Scientist: What surface of the target does this binder cover?

Colleague: A mostly helical face of a PIN domain-containing protein from Pedobacter, where hydrophobic side chains lie among serines and acidic residues. All structures and binding outcomes here are computed predictions, not laboratory measurements.

Scientist: The target sequence is: MTLLLDTNIILDIILVREPFFQDSSKIFELIDGTIIKRCITASSITDIYYIVKKNSGHSNAISFIESLIITVDPLNVNRDTITLALHSNFSDFEDAVQSASAELNNVDFIISRNTKDFTAGKIPAQTPTDFLKKHKNN

The starting design, an 81-residue minibinder, is: SRRQLREIRRKIDELAREIERLEEEDEEVDESILEGWREVKRMVDEAEREGIEASEELKRAYEELKKLVFEGMLKRIARHQ

Co-folded model of the target and the binder:
């Protein structure tokens, strides 16, 4: 099973944003990485870089991203991804690119606290809480 | 070789203990932990290229190390919000 983590899943953890912090953290603590693959887009990585750099400097941002990709796989974003996103019905282009990346990489679920943002795409979205409840044997 | 797998396991255990010690003492994971991780990853990647098969126990230890390194860095970044 393969999950795409929306940028806010990581941001909720690193910015300690309640009430989302606990369940977002559990995506990494309780889920066996040998059974469930976790992915992220390159655009999400650059957004995370920018926020960590602003708060903690460039060196910390680079070190964090290196640690992030230990457990989360960056997805390819290429011409096919952008073309699919451009022809989508999404009103937010970043969401369109994430949904297109998920589709082209055979992702099963997008994990996001804003599941309504992804209803225009083919890949279903779940909150961290709902995913953890439905997939307890992880 | 078997020596390579034993050395990999020793390095994994050493780094995991250091991360756990830092957590117990409420200290931050630092760049030395990432340097240790890079060394372990290099050794694992080399063993894989040579076709050396790791035991299931070693594979689990490696996966736990990945979690410890990432979680340690998460906590560090969260403190510096």

On the binder's third helix, Ile77 touches target Ile14, Val52, Asn60 and Phe64. What does I77Y do to affinity?

Colleague: Nothing meaningful; predicted affinity holds steady, so Ile77 stays. Tyrosine gives up target Ile14 and Val52 but hydrogen-bonds to the backbone of Asn60 and Phe64, while binder Arg76 loses its bond to Asn60. Gains and losses may cancel.

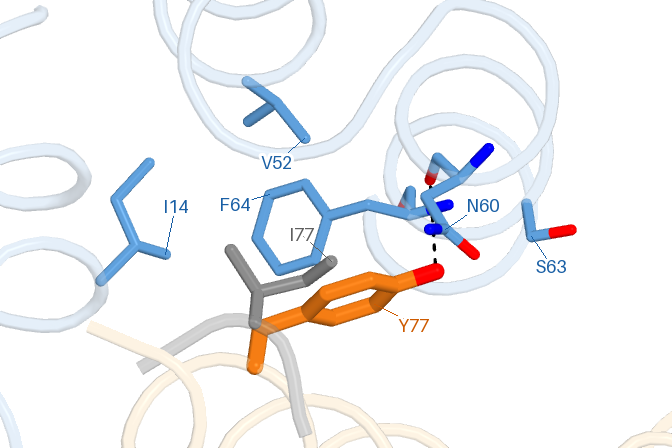
I77Y beside target Ile14, Val52, Asn60 and Phe64, with the old side chain gray, the new one orange and target residues blue. These views use one predicted model apiece and draw its polar contacts as dashes; the discussion ignores those that don't recur across predictions.

Scientist: Binder Glu63, on the same helix, rests against target Thr34. If we introduce E63T, should we expect improvement?

Colleague: No, expect no meaningful change, and Glu63 stays. Threonine makes no lasting contact, suggesting that touching this target loop contributes little.

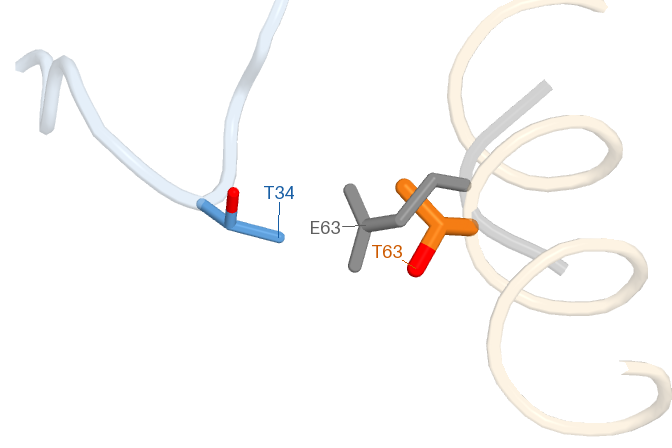
E63T near target Thr34.

Scientist: Binder Met73 lies against target Ser63, Phe64 and Ser67. Does M73F make the association less stable?

Colleague: No, it is predicted to become far more stable, and this is now the baseline. Phenylalanine covers target Ser63 and Ser67, and binder Leu34 gains contact with target Glu66. The small serines probably leave room for a flat, rigid ring against the helix.

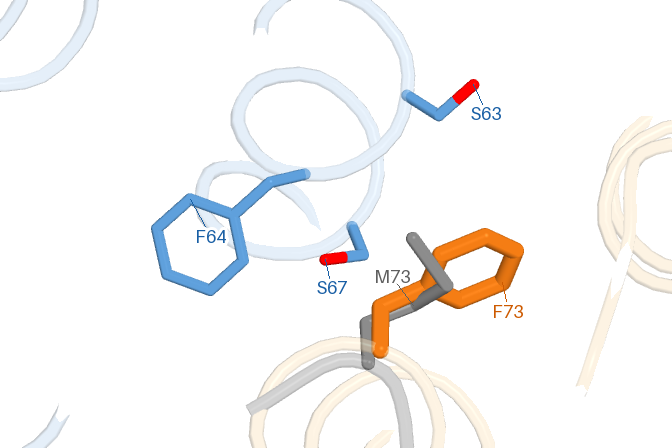
M73F with target Ser63, Phe64 and Ser67.

Scientist: Back to binder Glu63, beside target Thr34. Is E63K neutral for binding?

Colleague: No, it's predicted to be detrimental. Lysine only grazes target Gly33 and Thr34. Since threonine is tolerated, the added positive charge may matter more than the lost acid, though these contacts don't show why.

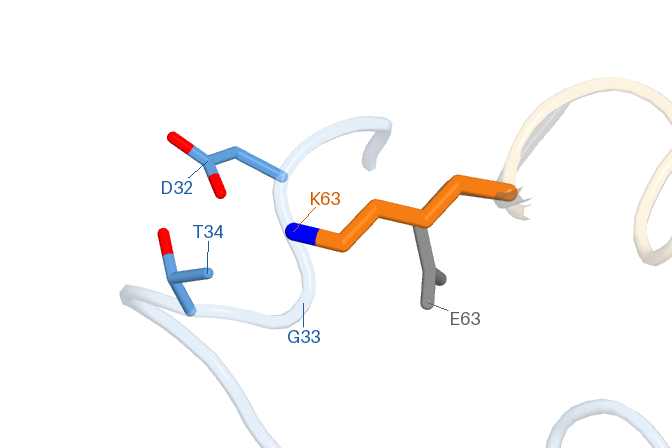
E63K near target Asp32, Gly33 and Thr34.

Scientist: Binder Phe70 nestles among target Phe28, Phe64, Ser67, Leu68 and Thr71. Is F70Q harmful or helpful?

Colleague: Very harmful, according to the prediction. Glutamine hydrogen-bonds to target Thr71 and still meets Phe28 and Ser67, but loses Phe64 and Leu68. A polar amide is probably a poor substitute for a ring in this greasy pocket.

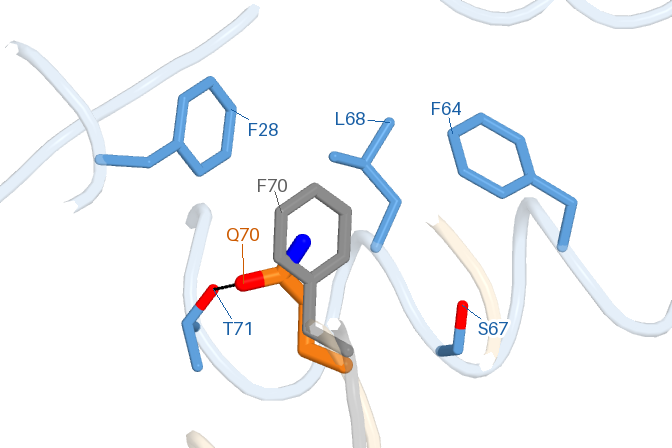
F70Q among target Phe28, Phe64, Ser67, Leu68 and Thr71.

Scientist: On the binder's second helix, Leu34 touches target Ser63 and Glu66. What does L34F do to affinity?

Colleague: It lowers predicted affinity sharply. The ring keeps both contacts and adds target Ser67, but binder Ile77 loses target Ile14. The extra bulk may crowd binder Phe73, which uses the same serines.

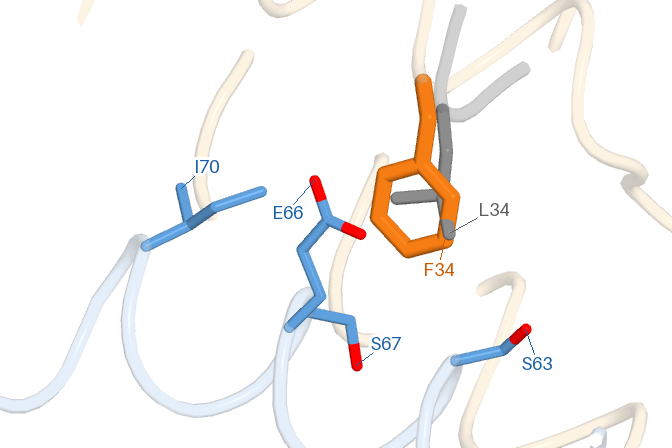
L34F with target Ser63, Glu66, Ser67 and Ile70.

Scientist: Binder Lys66, on the third helix, leans on target Ile70. Should we expect K66Q to improve things?

Colleague: No, expect a steep decline. The binder adopts a different pose, with glutamine touching target Phe64 and hydrogen-bonding to the backbone of Ile14. Lysine may help hold the original alignment.

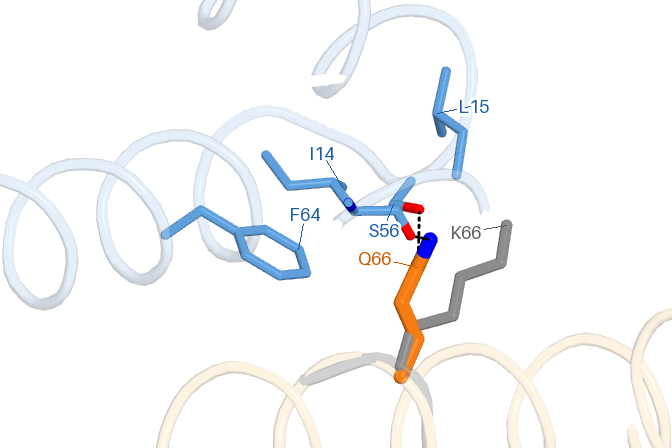
K66Q with the old binder laid onto the new pose, near target Ile14, Leu15, Ser56 and Phe64.

Scientist: Binder Val69 also meets target Ile70. Does V69F destabilize the association?

Colleague: Yes, the modelled association is far less stable. The binder cannot be placed reliably, so there are no new contacts to interpret. Perhaps the ring is too big for valine's space.

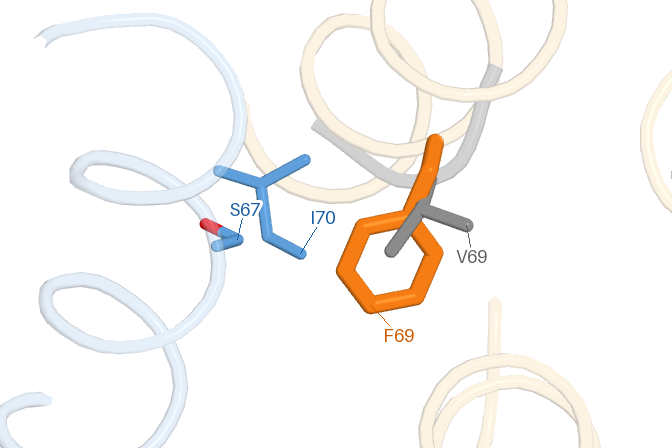
V69F near target Ser67 and Ile70.

Scientist: Binder Glu20, on the first helix, has no lasting target contact, and Glu71, on the third, just brushes target Phe28 and Glu29. Are E20R and E71F together neutral?

Colleague: No, they're predicted to be beneficial, and both join the baseline. Binder Arg20 finds no partner, while Phe71 settles against target Phe28 and Glu29. Binder Glu63 gains a backbone hydrogen bond with target Gly33, though binder Phe70 and Ile77 lose some contact. Replacing an acid near target Glu29 with a ring plausibly helps, but neither edit is tested alone.

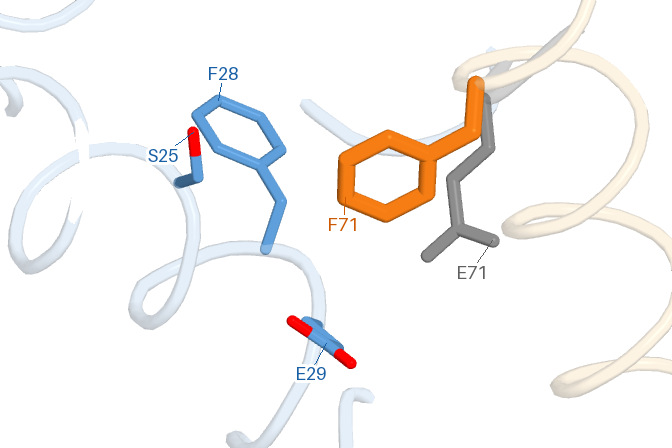
E71F with target Ser25, Phe28 and Glu29.

Scientist: Binder Lys66 touches target Ile70, and binder Phe73 covers target Ser63 and Ser67. Is K66R with F73V harmful or helpful?

Colleague: Strongly harmful, as modelled. Both keep their partners, and arginine adds a hydrogen bond to the backbone of target Ile70. However, binder Leu34 loses its contacts, and binder Arg76 switches from target Asn60 to Ser63. Valine may be too small to replace the ring, but either edit could be responsible.

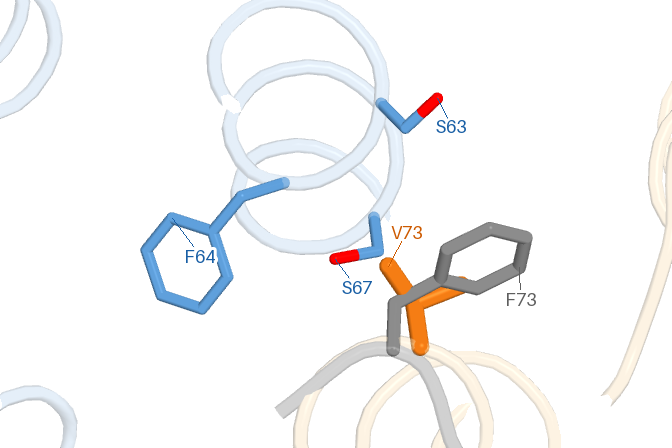
F73V with target Ser63, Phe64 and Ser67.

Scientist: Ser1, at the binder's tip, has no regular target partner. What does S1G do to affinity?

Colleague: Predicted affinity holds steady, so serine stays. Glycine makes no lasting contact either, which probably explains it, although binder Gln81 loses touch with target Leu15.

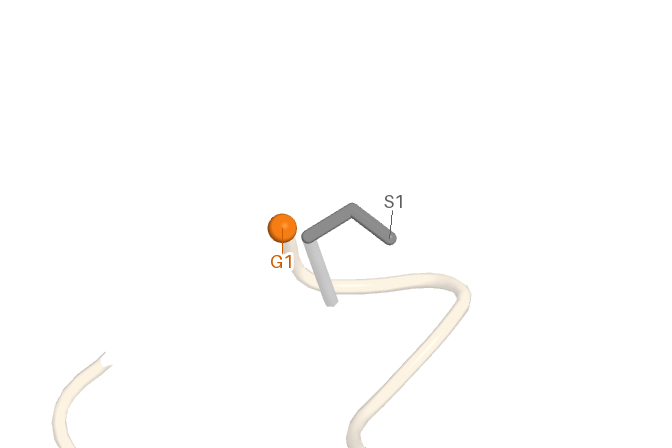
S1G, with no target residue close enough to draw.

Scientist: Binder Leu74, on the third helix, sits against target Ile13, Ile14 and Phe64. Would L74F improve the binder?

Colleague: No, expect a decline. Phenylalanine keeps target Ile13 and reaches Phe21, but leaves Ile14 and Phe64. The larger side chain probably has to turn away to fit.

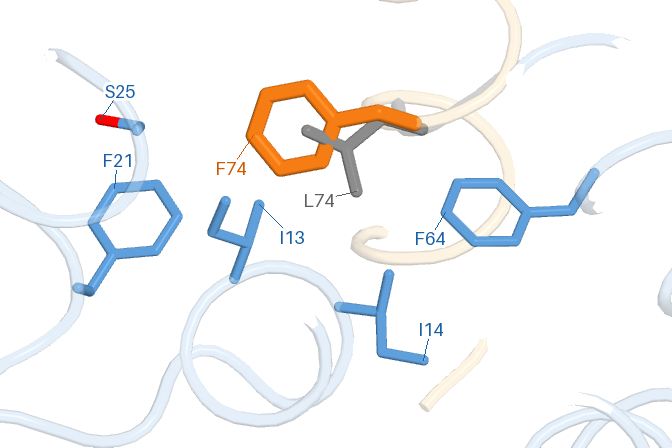
L74F among target Ile13, Ile14, Phe21 and Phe64.

Scientist: On the second helix, binder Glu31 hydrogen-bonds to target Ser63, and binder Trp37 touches target Ile70. Do E31R and W37K together make the association less stable?

Colleague: Yes, less stable in the prediction. Arginine loses the hydrogen bond, while lysine still reaches target Ile70. Binder Glu63 also loses its bond to target Gly33 and a salt bridge with target Arg38. Lost polar bonds or thinner hydrophobic cover could explain it; the edits can't be separated.

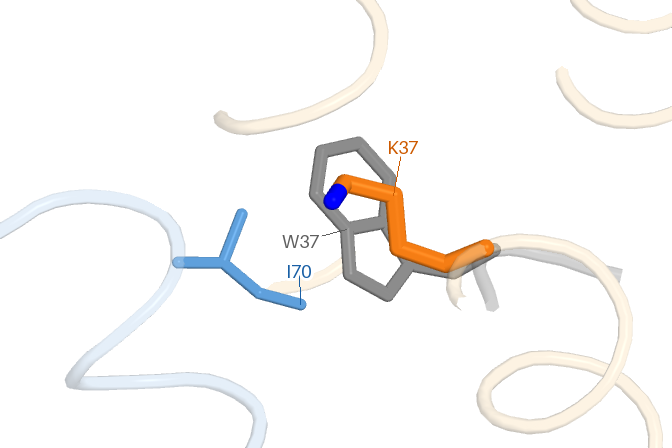
W37K beside target Ile70.

Scientist: Returning to binder Lys66 against target Ile70, is K66I harmful or helpful?

Colleague: It's computed to be very harmful. Isoleucine keeps target Ile70 and adds Thr71, so the contacts don't explain the drop. Taken with glutamine's result, it hints that lysine's reach or charge matters.

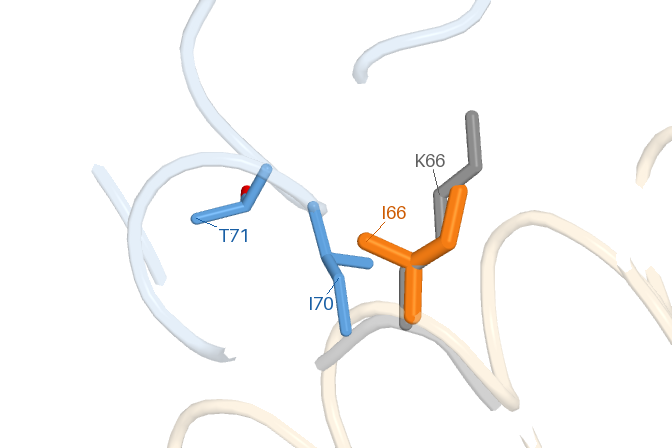
K66I with target Ile70 and Thr71.

Scientist: And binder Leu74 again, against target Ile13, Ile14 and Phe64: is L74A a neutral edit?

Colleague: No, it's predicted to be beneficial, and it enters the baseline. Alanine only skims those residues, but its binder neighbours gain contacts: Phe70 with target Ile13, Phe71 with target Ser25, and Ile77 with target Ile14. Less bulk seemingly lets the helix settle closer, which also fits the decline with phenylalanine.

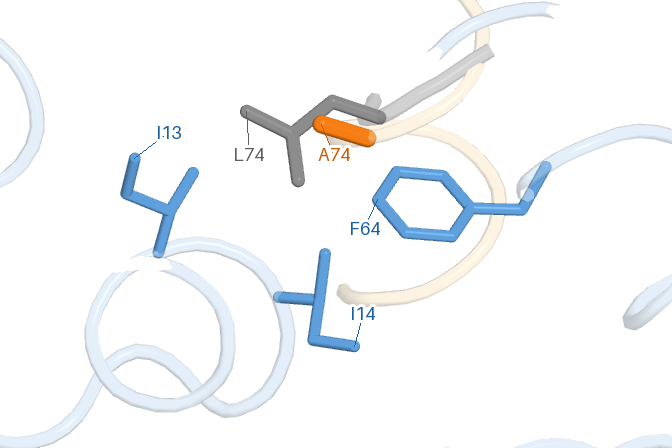
L74A with target Ile13, Ile14 and Phe64.

Scientist: Binder Trp37 rests on target Ile70. What does W37Y do to affinity?

Colleague: Nothing meaningful is predicted, so tryptophan stays. Tyrosine keeps the contact, suggesting that either ring covers the isoleucine adequately.

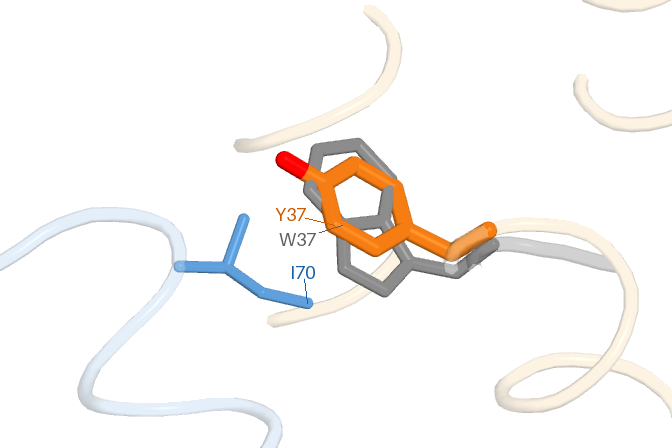
W37Y beside target Ile70.

Scientist: Binder Leu34 touches target Ser63 and Glu66, and binder Phe71 touches target Ser25, Phe28 and Glu29. Should we expect improvement from L34N with F71Y?

Colleague: No, expect a large decline. Asparagine loses target Ser63, while tyrosine hydrogen-bonds to the backbone of target Ser25 and Glu29. Binder Phe70 loses target Ile13, and binder Glu31 comes near the like charge of target Glu66. Poorer packing and repulsion may outweigh the new bonds, though neither edit can be singled out.

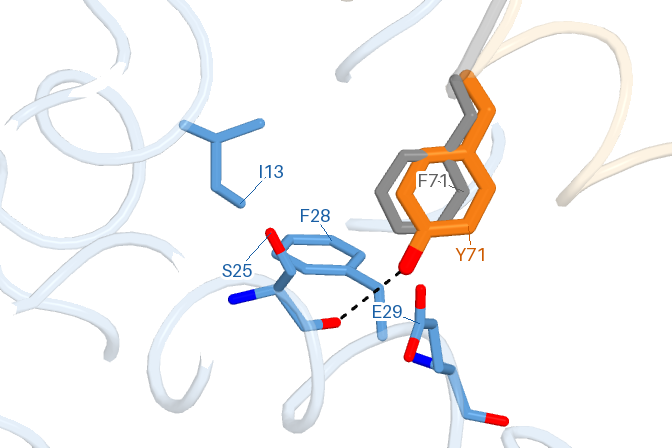
F71Y with target Ile13, Ser25, Phe28 and Glu29.

Scientist: Which design comes out best overall?

Colleague: The one carrying E20R, E71F, M73F and L74A, predicted to bind far better than the start, with a confidently modelled interface.

Its sequence is: SRRQLREIRRKIDELAREIRRLEEEDEEVDESILEGWREVKRMVDEAEREGIEASEELKRAYEELKKLVFFGFAKRIARHQ

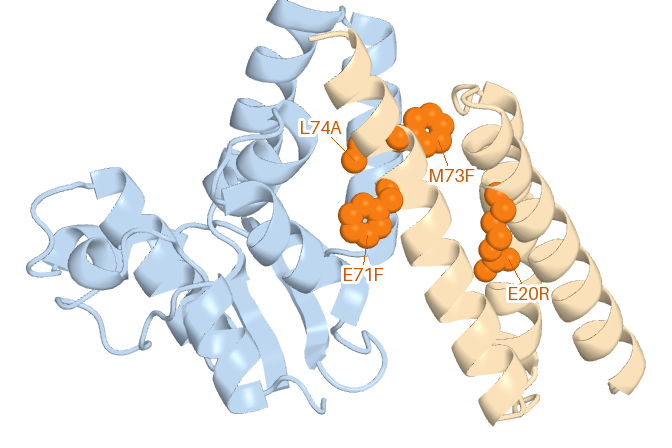
The final complex, with the target pale blue, the binder pale orange and side chains that differ from the start as orange spheres.

Scientist: So what does this target want from a binder?

Colleague: The predictions favor a closely fitting, largely hydrophobic face on the third helix. Binder Phe70 fills the pocket around target Phe28, Phe64 and Leu68, binder Phe73 lies over target Ser63 and Ser67, and binder Ile77 reaches target Ile14 and Val52. Among them, position 74 does best small. Binder Phe71 appears to suit target Phe28 and Glu29, though its gain is seen only alongside E20R.

Around that core, they favor binder Lys66, Val69 and an aromatic residue at 37 against target Ile70, with binder Leu34 beside target Ser63. Binder Arg38 forms a salt bridge with target Glu66, and binder Arg76 hydrogen-bonds to target Asn60. On the binder, they argue against bulky rings at 34, 69 and 74, a polar amide at 70, lysine at 63, and replacing Lys66.